# Tuning a minibinder against a sigma-70 family factor

The target is a sigma-70 family RNA polymerase sigma factor from Megamonas, or one domain of it.

Target sequence: MTKIDEAKEYLQQVYKAKQVCLRCNADLEELRATSIMLIPSYKERTGFSNIKHDTSDFISKLEQQEEEMERLKLEWLNKRIEIKSFLNNINMSENIKNVLILRYVSLRKWEEIACSINCSFRWVHTLHSQGLSIVAKKIKN

Starting binder: SEEEADEADAEADNQSDDPPTLDTSKRRLRLVQRLLRRVKGKDPEKEKKYRQLIKMTRQDIRALQ

The two are predicted to dock like this:
């Protein structure tokens, strides 16, 4: 693994935390959809059954998953703060710093970055490469 | 569909860290020109954005040829 690859991996922590949040949210939505399927219509169900026990166990699992979702959202927020602070503390030109923050903290697409700093795509990618080299030196030292 | 293929191409380009080549720049120019035609007269903010992207992409093409 090159030093540039290690720099990218470090900076990608915000994106990775976001992907974990998205997967957890998808799991939570599936769990909520399952709860609807487990609770029969009041028009079709008139007797008592094991539904109370199964429902209580399911609600506990749902609450646990909701708490995990909130923890992951906080971790994602903390990663945005950490990576942005790291980049702001490195001596580099404002254009290089802005490309890195937009790409790795704000998770902007290349066309959005180019428009934001009013630079051609070729120049934006040059700034990105220069920024990764600077970061690679910092994370090794 | 064509729209889905165009969206997939644009997403791939926006995720790649590879510098633009002449070929990818020409492809981007064609895609953005098509997008501009779709919004012309309908969405001034997108129209302004697409015109800026066309300008930037033409700069890249001139530099790369």
């Amino acid at each position: 693994m090159t030093k540039i690859d290690e720099a990218k991996e470090y900076l990608q922590q915000v994106y990775k935390a976001k992907q974990v949040c998205l997967r957890c949210n998808a799991d939570l939505e599936e769990l909520r959809a399952t709860s609807i399927m487990l609770i029969p219509s009041y028009k079709e169900r008139t007797g008592f059954s094991n539904i109370k026990h199964d429902t209580s166990d399911f609600i506990s699992k749902l609450e646990q998953q909701e708490e995990e979702m909130e923890r992951l959202k906080l971790e994602w927020l903390n990663k945005r703060i950490e990576i942005k602070s790291f980049l702001n503390n490195i001596n580099m030109s404002e254009n290089i710093k802005n490309v890195l923050i937009l790409r790795y903290v704000s998770l902007r697409k290349w066309e959005e970055i180019a428009c934001s700093i009013n630079c051609s795509f070729r120049w934006v990618h040059t700034l990105h490469s220069q920024g990764l080299s600077i970061v690679a030196k910092k994370i090794k030292n | 569909s064509e729209e889905e293929a165009d969206e997939a191409d644009a997403e791939a380009d926006n995720q790649s860290d590879d510098p633009p080549t002449l070929d990818t720049s020409k492809r981007r120019l064609r895609l953005v020109q098509r997008l501009l035609r779709r919004v012309k007269g309908k969405d001034p903010e997108k129209e302004k954005k697409y015109r800026q992207l066309i300008k930037m992409t033409r700069q890249d093409i001139r530099a790369l040829q």

All structures and outcomes here are computed predictions, not laboratory measurements.

## The binder's helices and the target surface around F121

The first mutant applies P19Y, Q52L and D60N to the starting binder, our reference until a mutant outranks it. Loop residue P19 grazes target H125. In helix 3, Q52 contacts target C115 and N118, while D60 hydrogen-bonds to target S120 and the backbone of F121 and R122.

The combination is predicted to destabilize the complex severely, and the binder cannot be placed reliably. Asparagine may suit those backbone amides less well than a charged carboxylate, but any of the three substitutions could be responsible.

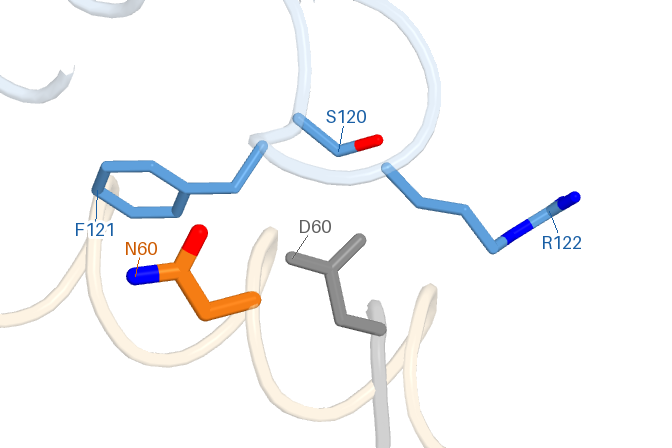
D60N laid onto the reference pose by target S120, F121 and R122, with the old side chain gray, the new orange and the target blue. These views use one predicted model apiece and draw its polar contacts as dashes; only those that persist from model to model count as bonds in the text.

D9A replaces a helix 1 aspartate that makes no consistent target contact. This is likely a better binder, and it becomes the reference. Alanine makes no consistent contact either, so the interface offers no explanation. It may stabilize the helix and ease repulsion within a very acidic stretch.

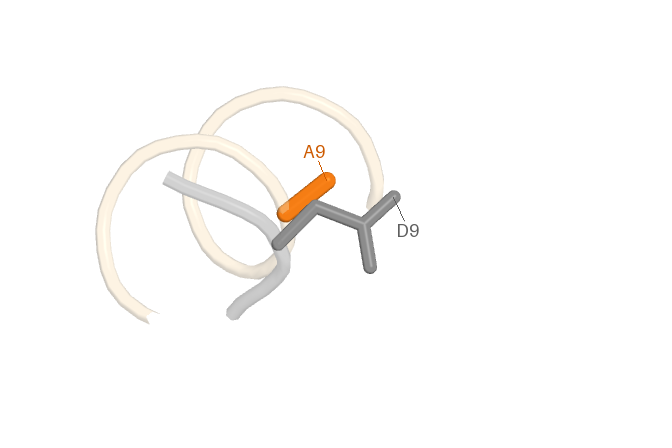
D9A, with no target residue near enough to draw.

R28Y in helix 2 comes with T57Y and L64E in helix 3. R28 rests against target F121, T57 just reaches that ring, and L64 lies against target R122. The mutant is expected to grip far less firmly, and its position is uncertain. Two added rings might crowd target F121, though their effects are not isolated.

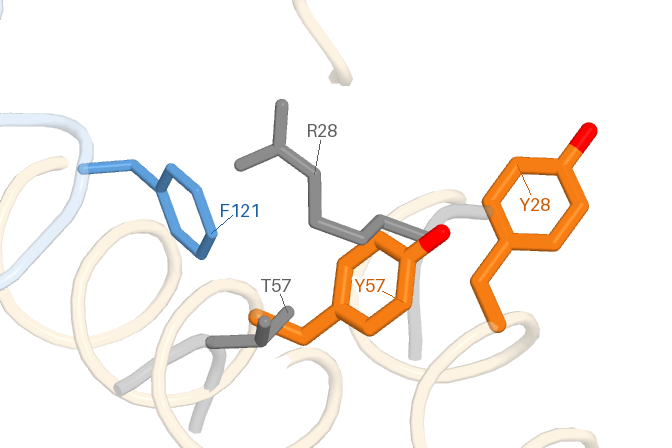
R28Y and T57Y laid onto the reference pose near target F121.

L53W enlarges a helix 3 leucine nestled among target E111, C115 and F121. The modelled interaction suffers greatly, with no dependable binding arrangement. The space probably accommodates leucine but not a bulky indole.

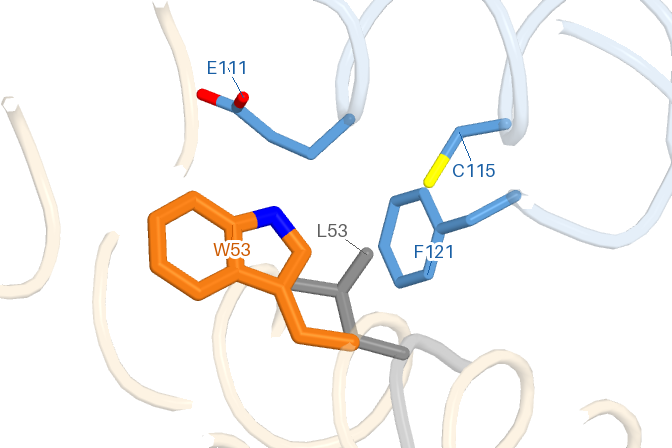
L53W beside target E111, C115 and F121.

## The binder's loop and polar anchors

Q15H, S16M and K49L come together. Q15, ending helix 1, brushes target R103, the backbone of loop residue S16 hydrogen-bonds to target W110, and K49 in helix 3 forms a salt bridge with target E111. Predicted binding is badly impaired, and no clear pose emerges. Removing the charge pair and disturbing the loop are both plausible causes.

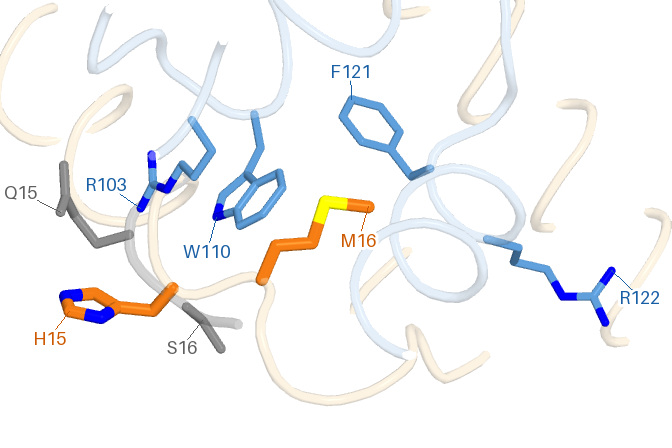
S16M and Q15H with target R103, W110, F121 and R122.

S16V changes only the serine whose backbone bonds to target W110. It is predicted to destabilize the complex greatly, leaving the binder's placement unresolved. Valine has the same backbone groups, so the contact alone does not explain this. A larger, nonpolar side chain may disfavor the loop shape that presents them.

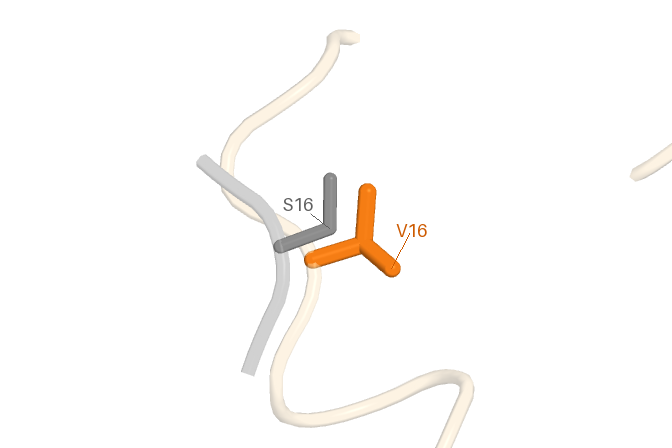
S16V, with no target residue within drawing range.

Next are D13L, P19Q and D60L. D13 in helix 1 and P19 only skim target W110 and H125, respectively, whereas D60 bonds to the target's S120–R122 segment. This is likely a far poorer binder than the reference, and it has no settled pose. Leucine cannot reproduce D60's side-chain hydrogen bonds, although the other substitutions may contribute.

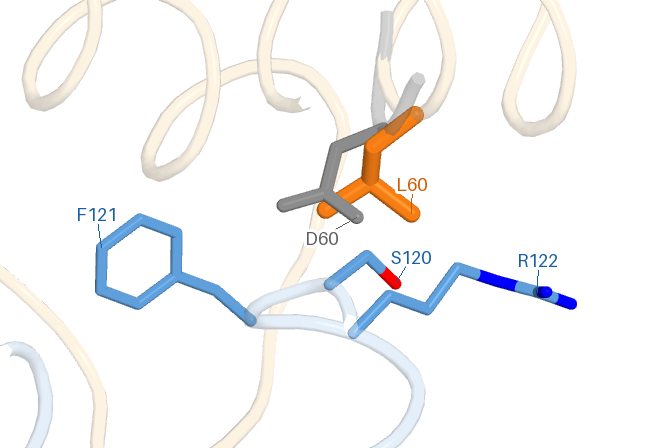
D60L laid onto the reference pose by target S120, F121 and R122.

R28N alone shortens the arginine lying against target F121. The expected grip is much weaker. The binder adopts a different pose, with N28 hydrogen-bonding to target K73. Arginine's long chain and flat, charged tip suit an aromatic neighbor, and they may help hold the original orientation.

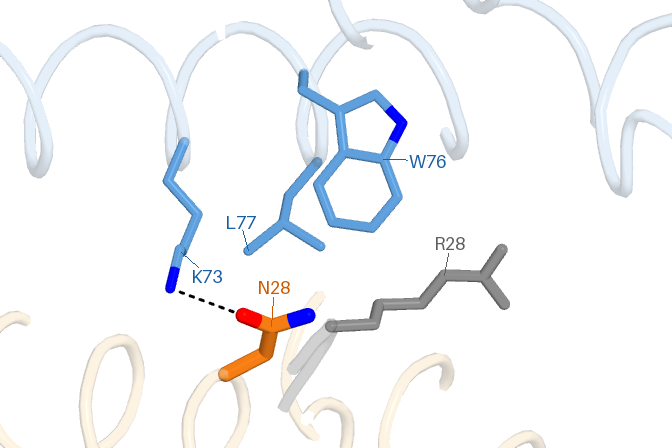
R28N near target K73, W76 and L77, with the old binder laid onto the new pose.

D60T puts another polar residue in place of the aspartate bonded to target S120, F121 and R122. The computed interaction suffers heavily, and no trustworthy pose remains. Together with the asparagine and leucine mutants, this suggests a need for the carboxylate, which suits the exposed amides at the start of a target helix.

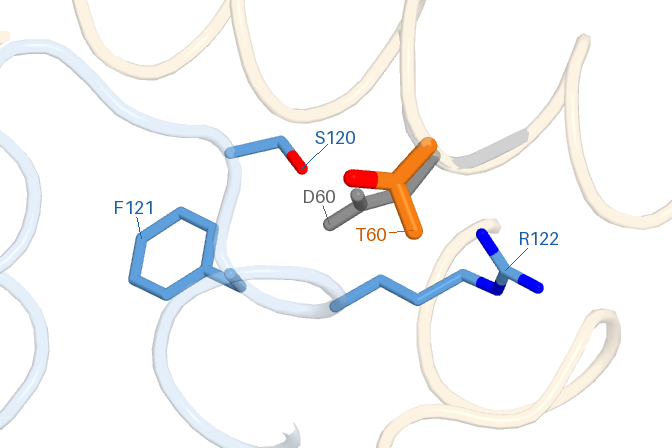
D60T laid onto the reference pose by target S120, F121 and R122.

## The target patch from A114 to S120

M56L alters a helix 3 methionine touching target A114, N118, S120 and F121. Predicted binding is greatly improved, and M56L joins D9A in the reference.

Leucine sits against target A114, C119 and S120. Binder P19 now leans on target H125 and binder D60 fits closer to target S120, although binder D17 loses its salt bridge to target R103. The shorter, less flexible leucine may let the helix seat more snugly.

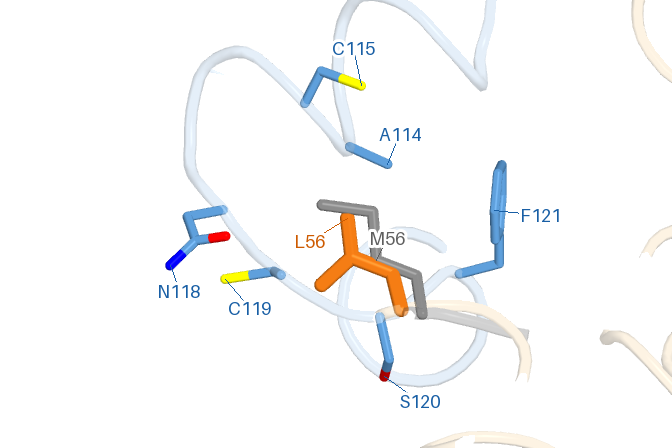
M56L among target A114, C115 and N118 through F121.

N14W, R28L and L56F alter all three helices. N14 hydrogen-bonds to target R103 and W110 and touches K109, R28 meets target F121, and L56 covers target A114, C119 and S120. The set is predicted to destabilize the complex sharply.

F56 spreads over more of the patch, L28 still touches target F121, and W14 moves to target E111 and F121. However, N14's hydrogen bonds disappear, along with loop contacts to target H125 and H128. Extra hydrophobic contact apparently cannot compensate, though no single substitution can be blamed.

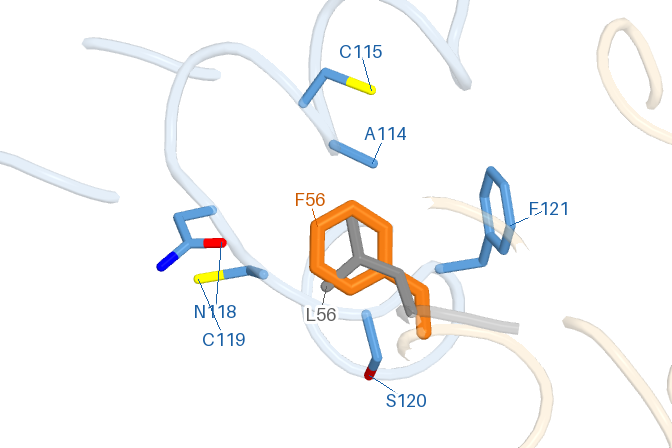
L56F among target A114, C115 and N118 through F121.

## Around the target's histidines and E111

D17Y replaces a loop aspartate that pairs with target K8, touches H128 and bonds through its own backbone to H125. The result is likely a much poorer binder. Tyrosine lies against target W110 and H128, but the salt bridge and backbone bond are gone, suggesting that ring contacts are a poor trade here.

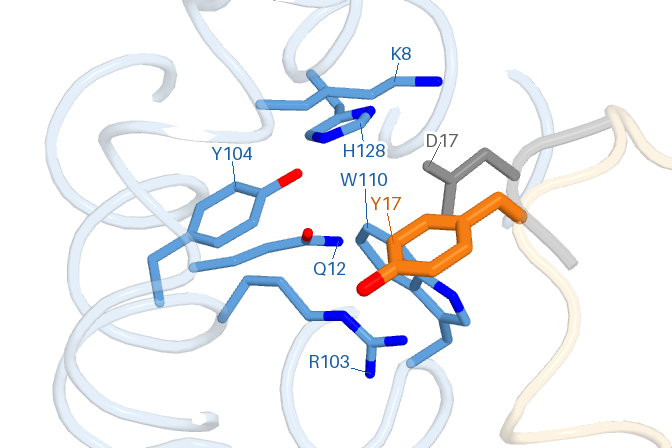
D17Y with target K8, Q12, R103, Y104, W110 and H128.

D17L swaps the same partner of target K8 for an aliphatic residue. The modelled grip is far looser. Leucine touches target W110, V124, H125 and H128, while binder S16 loses its bond to target W110. Both replacements find nonpolar contacts yet fare badly, so the negative charge near target K8 and R103 probably matters more.

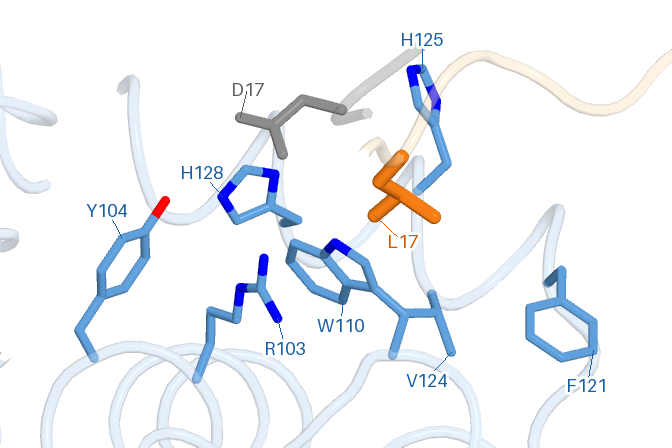
D17L with target residues including W110, V124, H125 and H128.

L35R adds a charge at a helix 2 position with no lasting target contact. The predicted interaction is essentially unaffected, so the reference stays. R35 pairs with target E111 and binder D17 regains target R103, but binder P19 slips off target H125. These changes may offset one another.

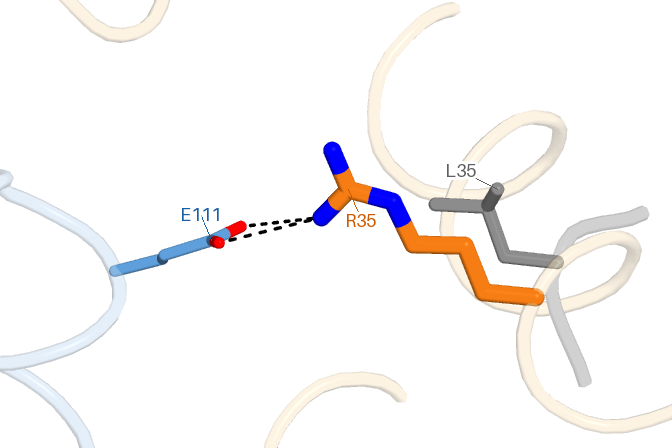
L35R beside target E111.

P20Q replaces a loop proline resting on target F121 and R122. Computed binding is strongly impaired. Glutamine keeps both neighbors and adds a hydrogen bond to the R122 backbone, but the pose shifts, and binder D17 and P19 lose contacts with target H125. Proline's rigidity probably keeps the loop in register.

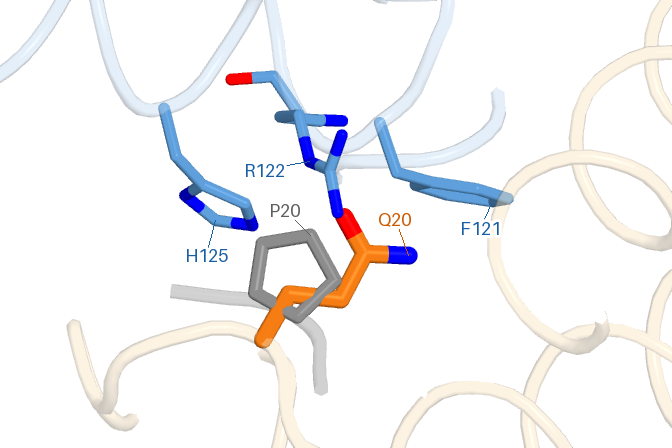
P20Q with target F121, R122 and H125.

## Binder helices 2 and 3 facing target E111 and N118

V32N and L35R in helix 2 accompany K55R in helix 3. None of the original residues touches the target consistently. Together the substitutions are predicted to stabilize the complex, and all three enter the reference.

R35 pairs with target E111, R55 hydrogen-bonds to target N118, and N32 finds no regular partner. Binder E11 and D17 gain salt bridges to target K109 and R103, respectively. These polar links plausibly help. Since L35R alone is neutral, the gain seems to need at least one of the other two.

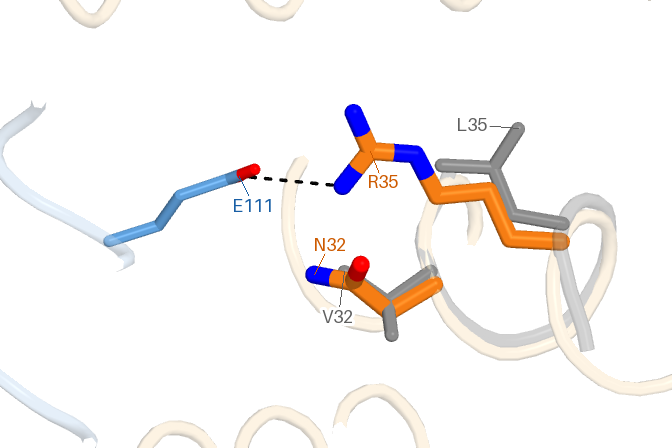
L35R and V32N with target E111.

L56N puts a similarly sized polar residue where leucine meets target A114, C119 and S120. It is likely a poorer binder than the reference. Asparagine hydrogen-bonds to the target's C119 backbone but gives up A114, and binder R55 loses its bond to target N118. The new bond may not repay the cost of taking an amide out of water.

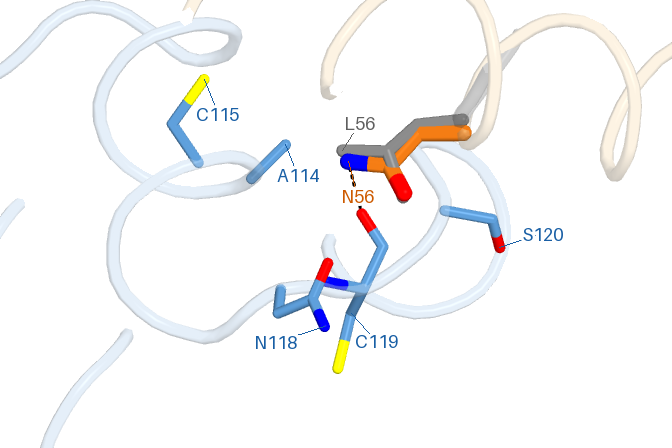
L56N among target A114, C115, N118, C119 and S120.

R28M, R35Q and L64V change the partners of target F121, E111 and R122, respectively. The mutant is expected to hold the target much less firmly. M28 touches target E111 and F121, but Q35 loses the salt bridge, V64 scarcely reaches target R122, and binder N14 rearranges its hydrogen bonds. Lost positive charge and shorter reach could both contribute.

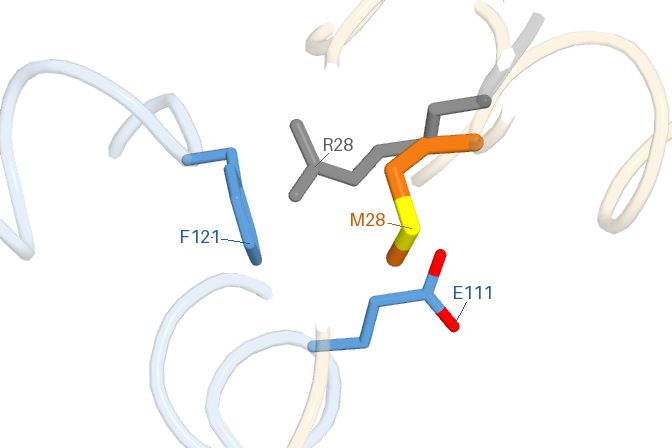
R28M beside target E111 and F121.

## The whole interface

The best design carries D9A, V32N, L35R, K55R and M56L. It is predicted to bind far better than the start, with a confidently modelled interface.

Final binder: SEEEADEAAAEADNQSDDPPTLDTSKRRLRLNQRRLRRVKGKDPEKEKKYRQLIRLTRQDIRALQ

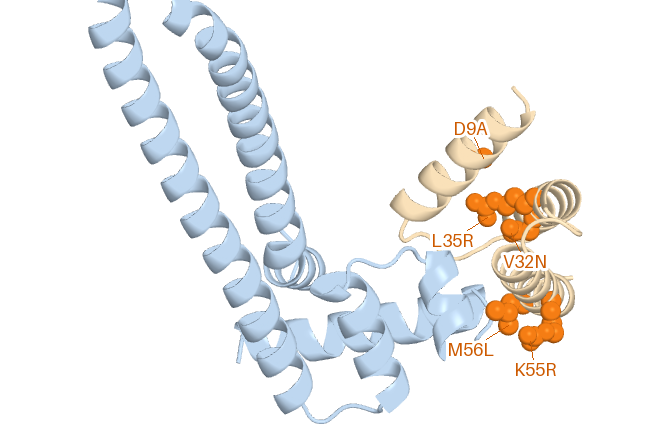
The final complex, with the target pale blue, the binder pale orange and side chains that differ from the start as orange spheres.

The predictions favor two aspartate anchors on the binder: D60 at target S120–R122 and D17 by target K8 and R103. They also favor medium-sized hydrophobic residues, with L53 against target C115 and F121 and L56 against target A114, C119 and S120. The binder does best retaining small S16 and rigid P20 in its loop, and long, cationic R28 beside target F121. Alanine at binder position 9 helps from outside the interface, while R35 and R55 are supported only as a set with N32.

The substitutions to avoid, on these predictions, are those that neutralize either anchor, put a bulky ring at 53, make 56 polar, shorten R28, or replace the loop's S16 or P20, even when the new side chain makes contacts of its own.